# Substitutions in a nanobody against an archaeal EF1B domain

The surface that this nanobody covered was made mostly of beta strands, mixing hydrophobic side chains with charged ones. It belonged to the guanine nucleotide exchange domain of an archaeal translation elongation factor, EF1B beta/delta.

Target: MGKMLVIFKLYAEENGQLEGILEEAKALKSAEFKDAKREPIAFGLECLKVGFVLPDKIEGVLEKLEADLKAIPNVTEAEQAGMTLL

Starting nanobody: QVQLQESGGGLVQAGGSLRLSCAASGHTSSLASSGWFRQAPGKEREFVGAILFIFGSTSYADSVKDRFTISRDNAKNTVYLEMNNLKPEDTAVYYCAASKSILDVFRKESDYDYWGQGTQVTVSS

In silico complex, binder last:
Amino acid sequence: MGKMLVIFKLYAEENGQLEGILEEAKALKSAEFKDAKREPIAFGLECLKVGFVLPDKIEGVLEKLEADLKAIPNVTEAEQAGMTLL
Amino acid sequence: QVQLQESGGGLVQAGGSLRLSCAASGHTSSLASSGWFRQAPGKEREFVGAILFIFGSTSYADSVKDRFTISRDNAKNTVYLEMNNLKPEDTAVYYCAASKSILDVFRKESDYDYWGQGTQVTVSS
Repeated sequence: MGKMLVIFKLYAEENGQLEGILEEAKALKSAEFKDAKREPIAFGLECLKVGFVLPDKIEGVLEKLEADLKAIPNVTEAEQAGMTLL
Repeated sequence: QVQLQESGGGLVQAGGSLRLSCAASGHTSSLASSGWFRQAPGKEREFVGAILFIFGSTSYADSVKDRFTISRDNAKNTVYLEMNNLKPEDTAVYYCAASKSILDVFRKESDYDYWGQGTQVTVSS
């Protein structure tokens, strides 16, 4: 069964919200959390870039992850930023 | 701060093999991936291949697939590019690059935080 690394950008209204968002992302059961970093957007505001490992040929797993990320408290947007087959 | 130093370049006949090394020094524990790029005279720098350190996964440009292999010696903080069945069109300056994160798309120069100075590979017919 092949796997993929999928990368999302998570946005919030304030930088102070990003630690809580990261903790919720790490706790998700829908995918295996692998790494995170902050990325500057503009004027001191940052987004949270997160990486997850998913099986690459199972229907709905990516959509489920995206929905779970969007449901995290204080996430205003979740955007798929990249994908790499492992 | 991380410093990268390439070595192993030189002149080789077509069909031959060469192994390049990229030694990292400084805050190397922050590194998560490494890539190789090359620039032929009059051309833009292009992606050759990359390795994710944690997974050991590698990815290659189509033009070098099945001829080039990237590997890493964790103990020496050194990444290698083994180049086999070399062709004159492989002639270029080869650059190693490294990133602090697995979260960057590996194929673009902007994905990498640190760069070496480059080493010349010349493949004669």

All structures and changes in binding were predicted computationally, and none was confirmed by measurement. Residues are numbered sequentially along each chain, without an antibody numbering scheme. The starting design could not be placed reliably on the target.

## S101Y

Judged against the starting design, the S101Y mutant's predicted hold on the target was looser. Tyrosine put a large aromatic ring in place of the binder's small Ser101 in CDR3. Neither version docked convincingly, so contacts could not explain the decline.

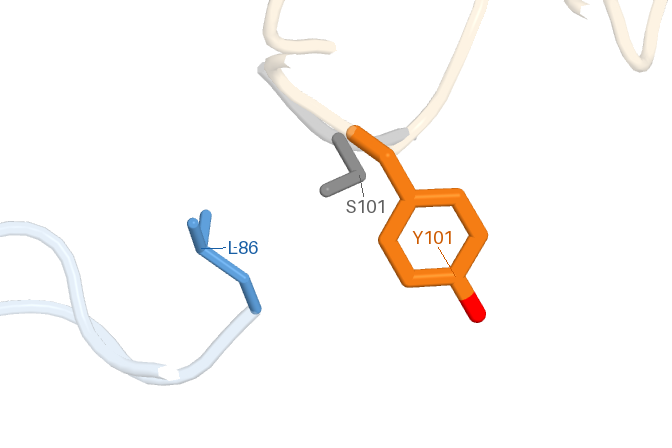
S101Y near target Leu86, with the old binder overlaid on the new pose and, as in all close-ups, the old side chain gray, the new one orange and target residues blue. Only one of the repeated predictions is pictured each time, with dashes for its possible hydrogen bonds; some don't hold up in repeat predictions, and the text doesn't count them.

## F55H

The predicted binding outlook for F55H was negative. Histidine kept a ring at binder position 55 in CDR2 but made it more polar. Losing hydrophobic surface may have hurt, although the placement was uncertain both before and after.

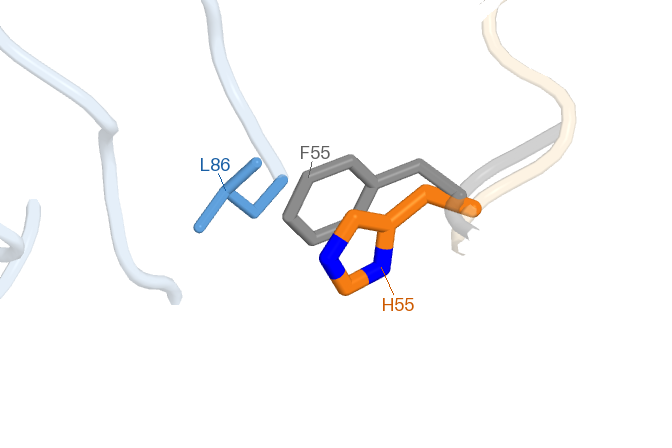
F55H near target Leu86, with the old binder overlaid on the new pose.

## L103H

Against the target, L103H made for a worse binder in the prediction. It replaced a nonpolar CDR3 side chain with a polar ring, and the complex remained too ill-defined to identify any partner residues.

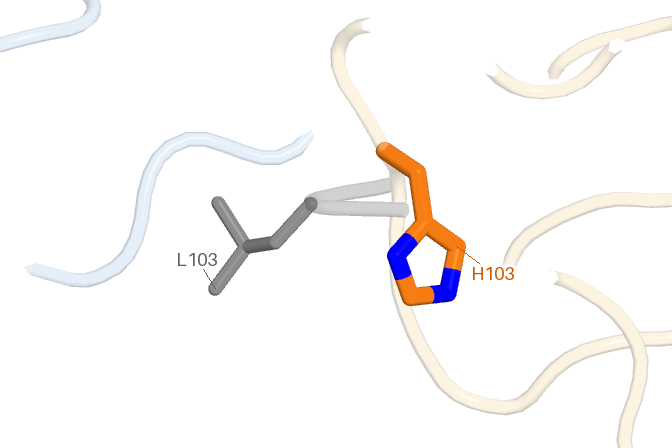
L103H, with the old binder overlaid on the new pose and no target residue close enough to draw.

## I102E

For the binder carrying I102E, the computed association was disfavored relative to the starting design. Glutamate brought a negative charge to a hydrophobic CDR3 position. Charges are costly to bury, but without a dependable pose that explanation was only a guess.

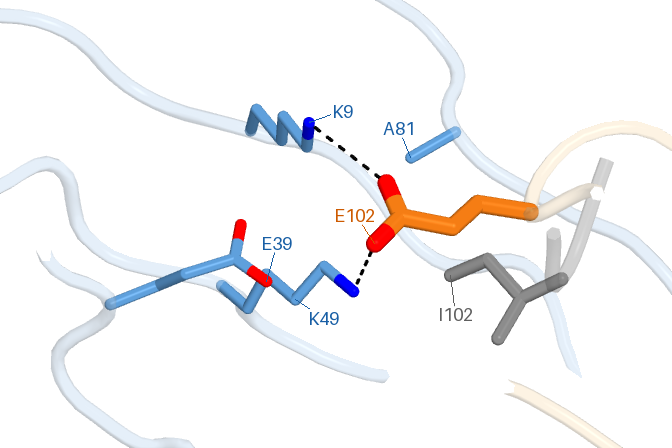
I102E near target Lys9, Glu39, Lys49 and Ala81, with the old binder overlaid on the new pose.

## L103F

L103F was predicted to render the binder more potent at binding the target than the starting design. With leucine there had been no settled pose, whereas the binder's Phe103 lay against target Ile7, Asp35, Ala36, Lys37, Lys49 and Val50.

Despite its charges, this patch offered nonpolar surface, including the hydrocarbon stems of the lysines. A broad hydrophobic ring probably covered it better than leucine or polar histidine could. This mutant became the best design so far.

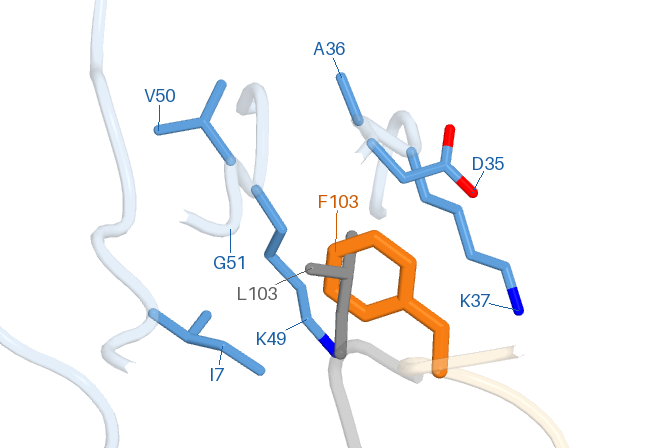
L103F among target Ile7, Asp35, Ala36, Lys37, Lys49, Val50 and Gly51.

## S33A

Introducing S33A gave much looser predicted binding. The binder's Ser33 in CDR1 had made no consistent contact with the target, yet removing its hydroxyl left the complex without a reliable pose. The hydroxyl may have supported the binder's own loops, something the interface contacts could not show.

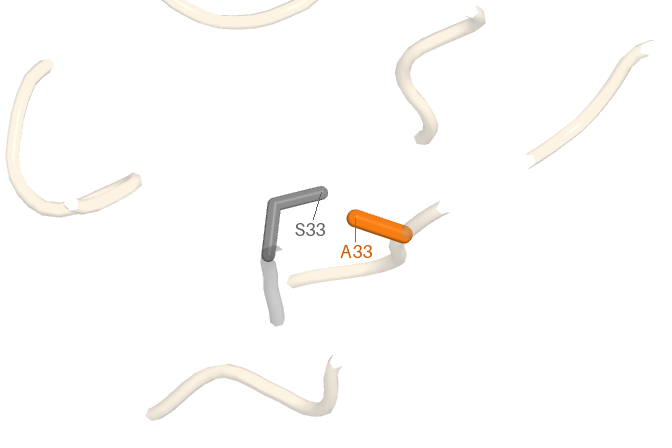
S33A, with no target residue close enough to draw.

## F106P

Judged against the best design so far, the F106P mutant's modelled hold was firmer. Neither residue at this CDR3 position touched the target consistently, and the binder's Ile102 even lost its contact with target Gly51, so contacts did not account for the gain. Proline restricts the backbone and may have steadied the loop carrying Phe103. F106P was kept alongside L103F.

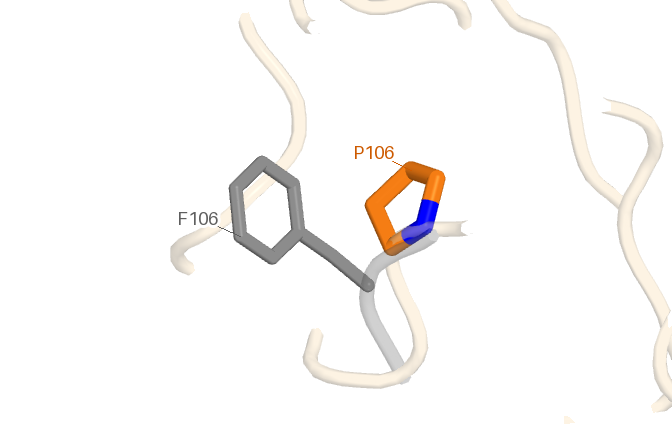
F106P, with no target residue near enough to show.

## F103I

The computed outlook for F103I was strongly negative. The binder's Phe103 had spanned the patch from target Ile7 to Lys37 and Lys49, but with isoleucine no dependable pose remained. Like the original leucine, isoleucine is hydrophobic but smaller and branched, which suggested that the ring's size and flat shape mattered.

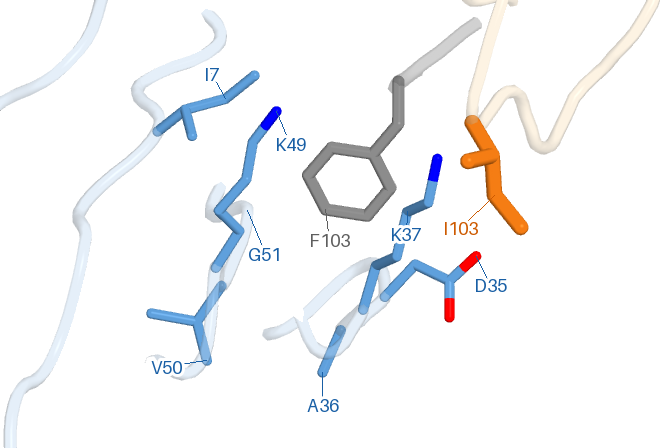
F103I overlaid on the earlier design's pose, among target Ile7, Asp35, Ala36, Lys37, Lys49, Val50 and Gly51.

## D104E

D104E made for an essentially unchanged binder in the prediction. The binder's Asp104 in CDR3 formed a salt bridge with target Lys37, and the longer glutamate formed it too. The flexible lysine could presumably accommodate either reach. With nothing gained, aspartate stayed.

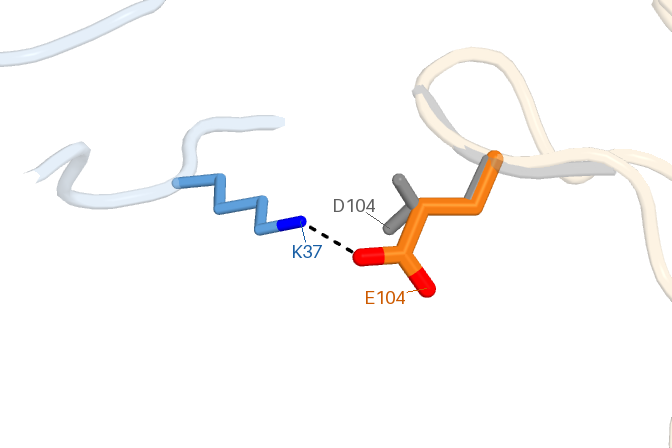
D104E beside target Lys37.

## D104W

For the binder carrying D104W, the modelled association was strongly disfavored relative to the best design so far. Bulky, neutral tryptophan could not form the salt bridge with target Lys37, and the pose became uncertain. Since glutamate had been tolerated, the lost charge was a likely cause, though crowding may have contributed.

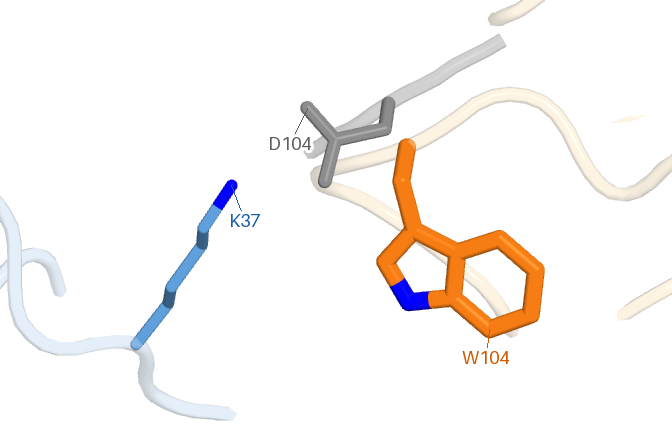
D104W beside target Lys37.

## I54M

I54M was predicted to make the binder more potent at binding than the best design so far. The binder's Ile54 in CDR2 had rested against target Ile7, Gly82, Met83 and Thr84. Methionine kept those contacts and also reached Leu5. Its longer, unbranched chain probably fitted this largely nonpolar surface more fully. I54M was carried forward with L103F and F106P.

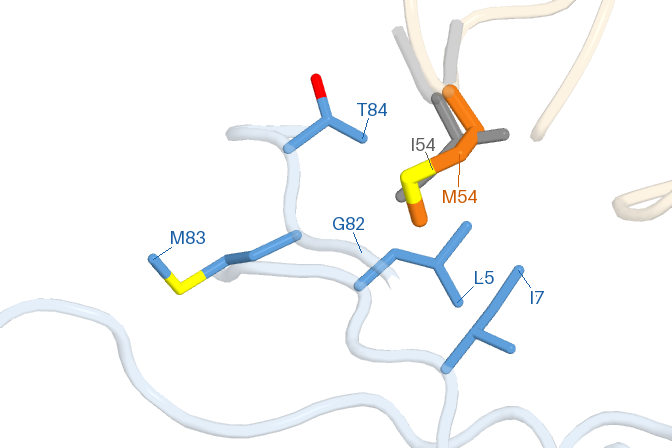
I54M against target Leu5, Ile7, Gly82, Met83 and Thr84.

## F53H

With F53H introduced, predicted binding was far looser. The binder's Phe53 in CDR2 had made a backbone hydrogen bond to target Thr84, while the histidine mutant had no trustworthy placement. Histidine has the same backbone groups, so the effect was presumably indirect: the hydrophobic ring may have held the loop in position for that bond.

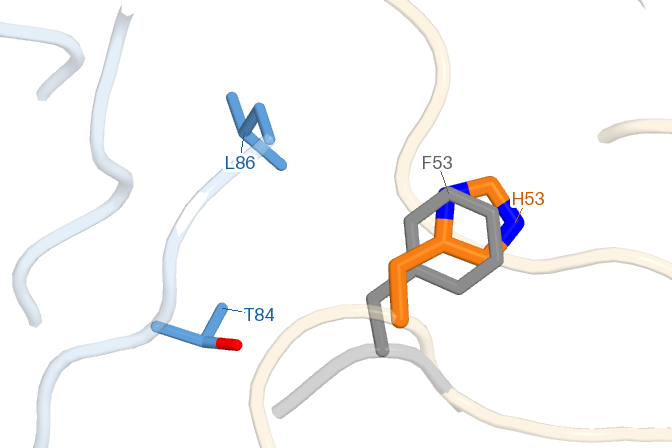
F53H overlaid on the earlier design's pose, near target Thr84 and Leu86.

## F53D

Judged against the best design so far, the F53D mutant's computed hold was much looser. Aspartate replaced the ring with a short, charged group, and the pose with the hydrogen bond to target Thr84 was again lost. Together with F53H, this suggested that the position tolerated polar side chains poorly.

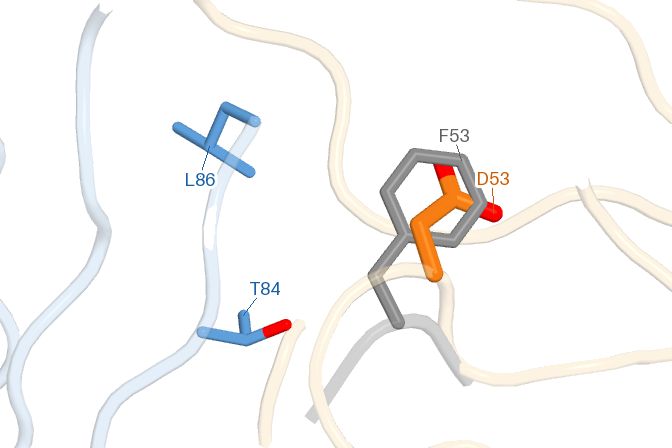
F53D overlaid on the earlier design's pose, near target Thr84 and Leu86.

## F103H

The predicted outlook for F103H was sharply negative. Where the binder's Phe103 had covered target Ile7, Ala36, Val50 and their neighbors, histidine gave no stable placement. Isoleucine had offered hydrophobicity without a ring, and histidine offered a smaller ring with little hydrophobicity. The patch appeared to need both.

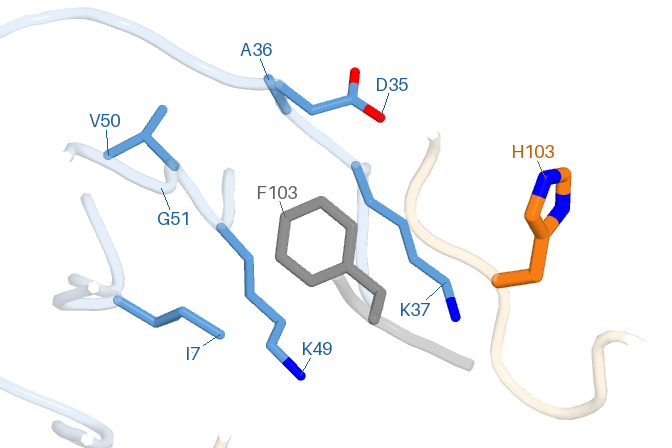
F103H overlaid on the earlier design's pose, among target Ile7, Asp35, Ala36, Lys37, Lys49, Val50 and Gly51.

## A32L

A32L made for a much worse binder in the model. The binder's Ala32 in CDR1 had only grazed target Leu5. Leucine instead pressed against target Lys34 and Leu86, and the binder's Ile102 also picked up Lys34. The extra bulk may have pushed the binder out of a better fit, so new contacts alone were a poor guide.

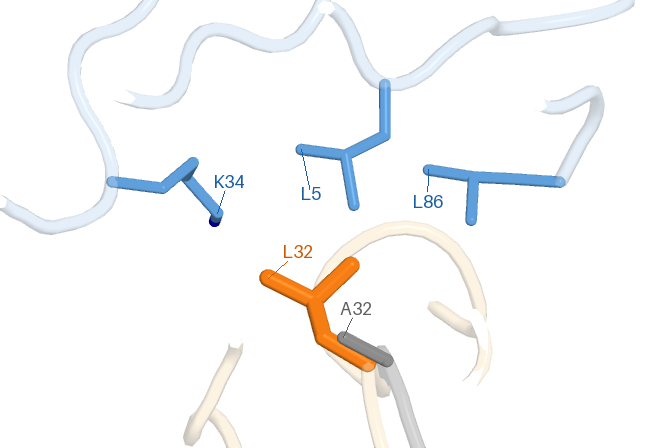
A32L near target Leu5, Lys34 and Leu86.

## L31R

For the binder carrying L31R, the predicted association was on par with the best design so far. Leucine and arginine at this CDR1 position both just brushed target Leu86. Tolerance of such different chemistry suggested an exposed spot at the rim of the interface. Leucine was retained.

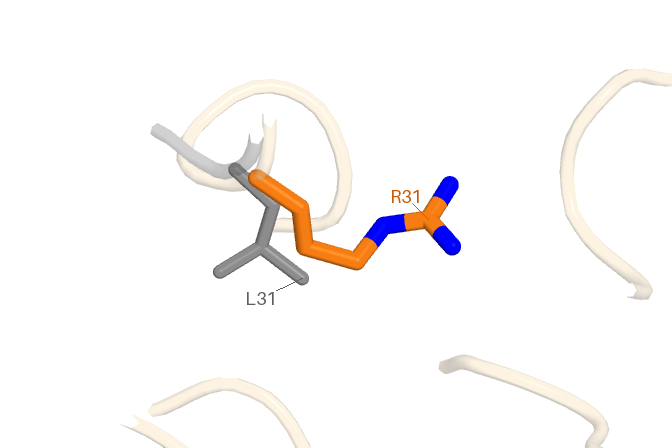
L31R, with no target residue close enough to draw.

## A32V

A32V was expected to render the binder far less potent at binding than the best design so far. Where alanine had skimmed target Leu5, valine sat against Leu5 and Leu86. The binder's Ile102 gained contacts with target Ile7 and Lys34, plus a backbone hydrogen bond to Asp35. As with leucine, enlarging position 32 altered contacts in CDR3, suggesting that even modest bulk shifted the interface unfavorably.

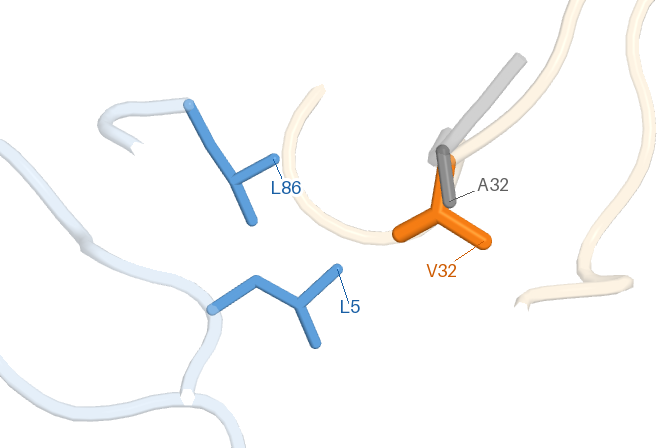
A32V near target Leu5 and Leu86.

## The final design

The best design overall combined L103F, F106P and I54M. It was predicted to bind far better than the starting nanobody, with moderate confidence in the modelled interface.

Final nanobody: QVQLQESGGGLVQAGGSLRLSCAASGHTSSLASSGWFRQAPGKEREFVGAILFMFGSTSYADSVKDRFTISRDNAKNTVYLEMNNLKPEDTAVYYCAASKSIFDVPRKESDYDYWGQGTQVTVSS

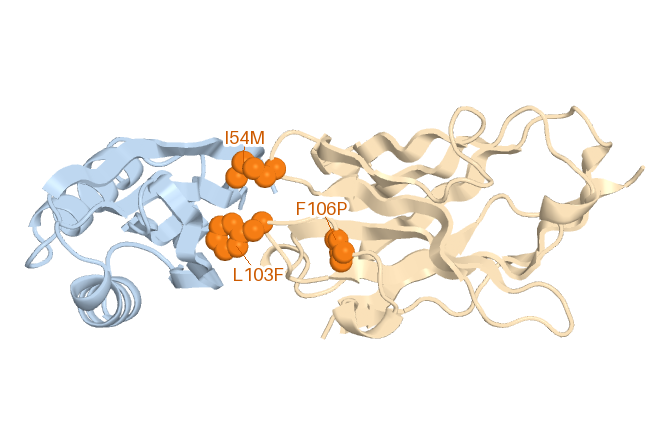
The final complex, with the target pale blue, the binder pale orange and the side chains that differ from the start shown as orange spheres.

## What this target wants from a binder

The predictions favored hydrophobic coverage of the strands from both CDR3 and CDR2. Binder position 103 did best with a large nonpolar ring over target Ile7, Ala36, Val50 and the nearby lysines. Position 54 preferred flexible methionine, reaching from target Met83 to Leu5. Around these, the binder's Ile102 met target Leu5 and Asp35, Phe55 met Gly82, and Ser29 met Lys3.

Polar contacts completed the modelled interface. Either acid at binder position 104 paired with target Lys37, the backbone of Phe53 bonded to target Thr84, and framework Arg72 bonded to the backbone of target Leu85. Away from direct contact, the predictions favored proline at 106 and serine at 33, while position 31 accepted leucine or arginine.

The predictions argued against enlarging Ala32, putting polar residues at 53, replacing Phe103 with an aliphatic or polar side chain, and trading the acid at 104 for neutral bulk. Tyrosine at 101, glutamate at 102 and histidine at 55 were also disfavored, though they were tried only before the binder had a reliable pose.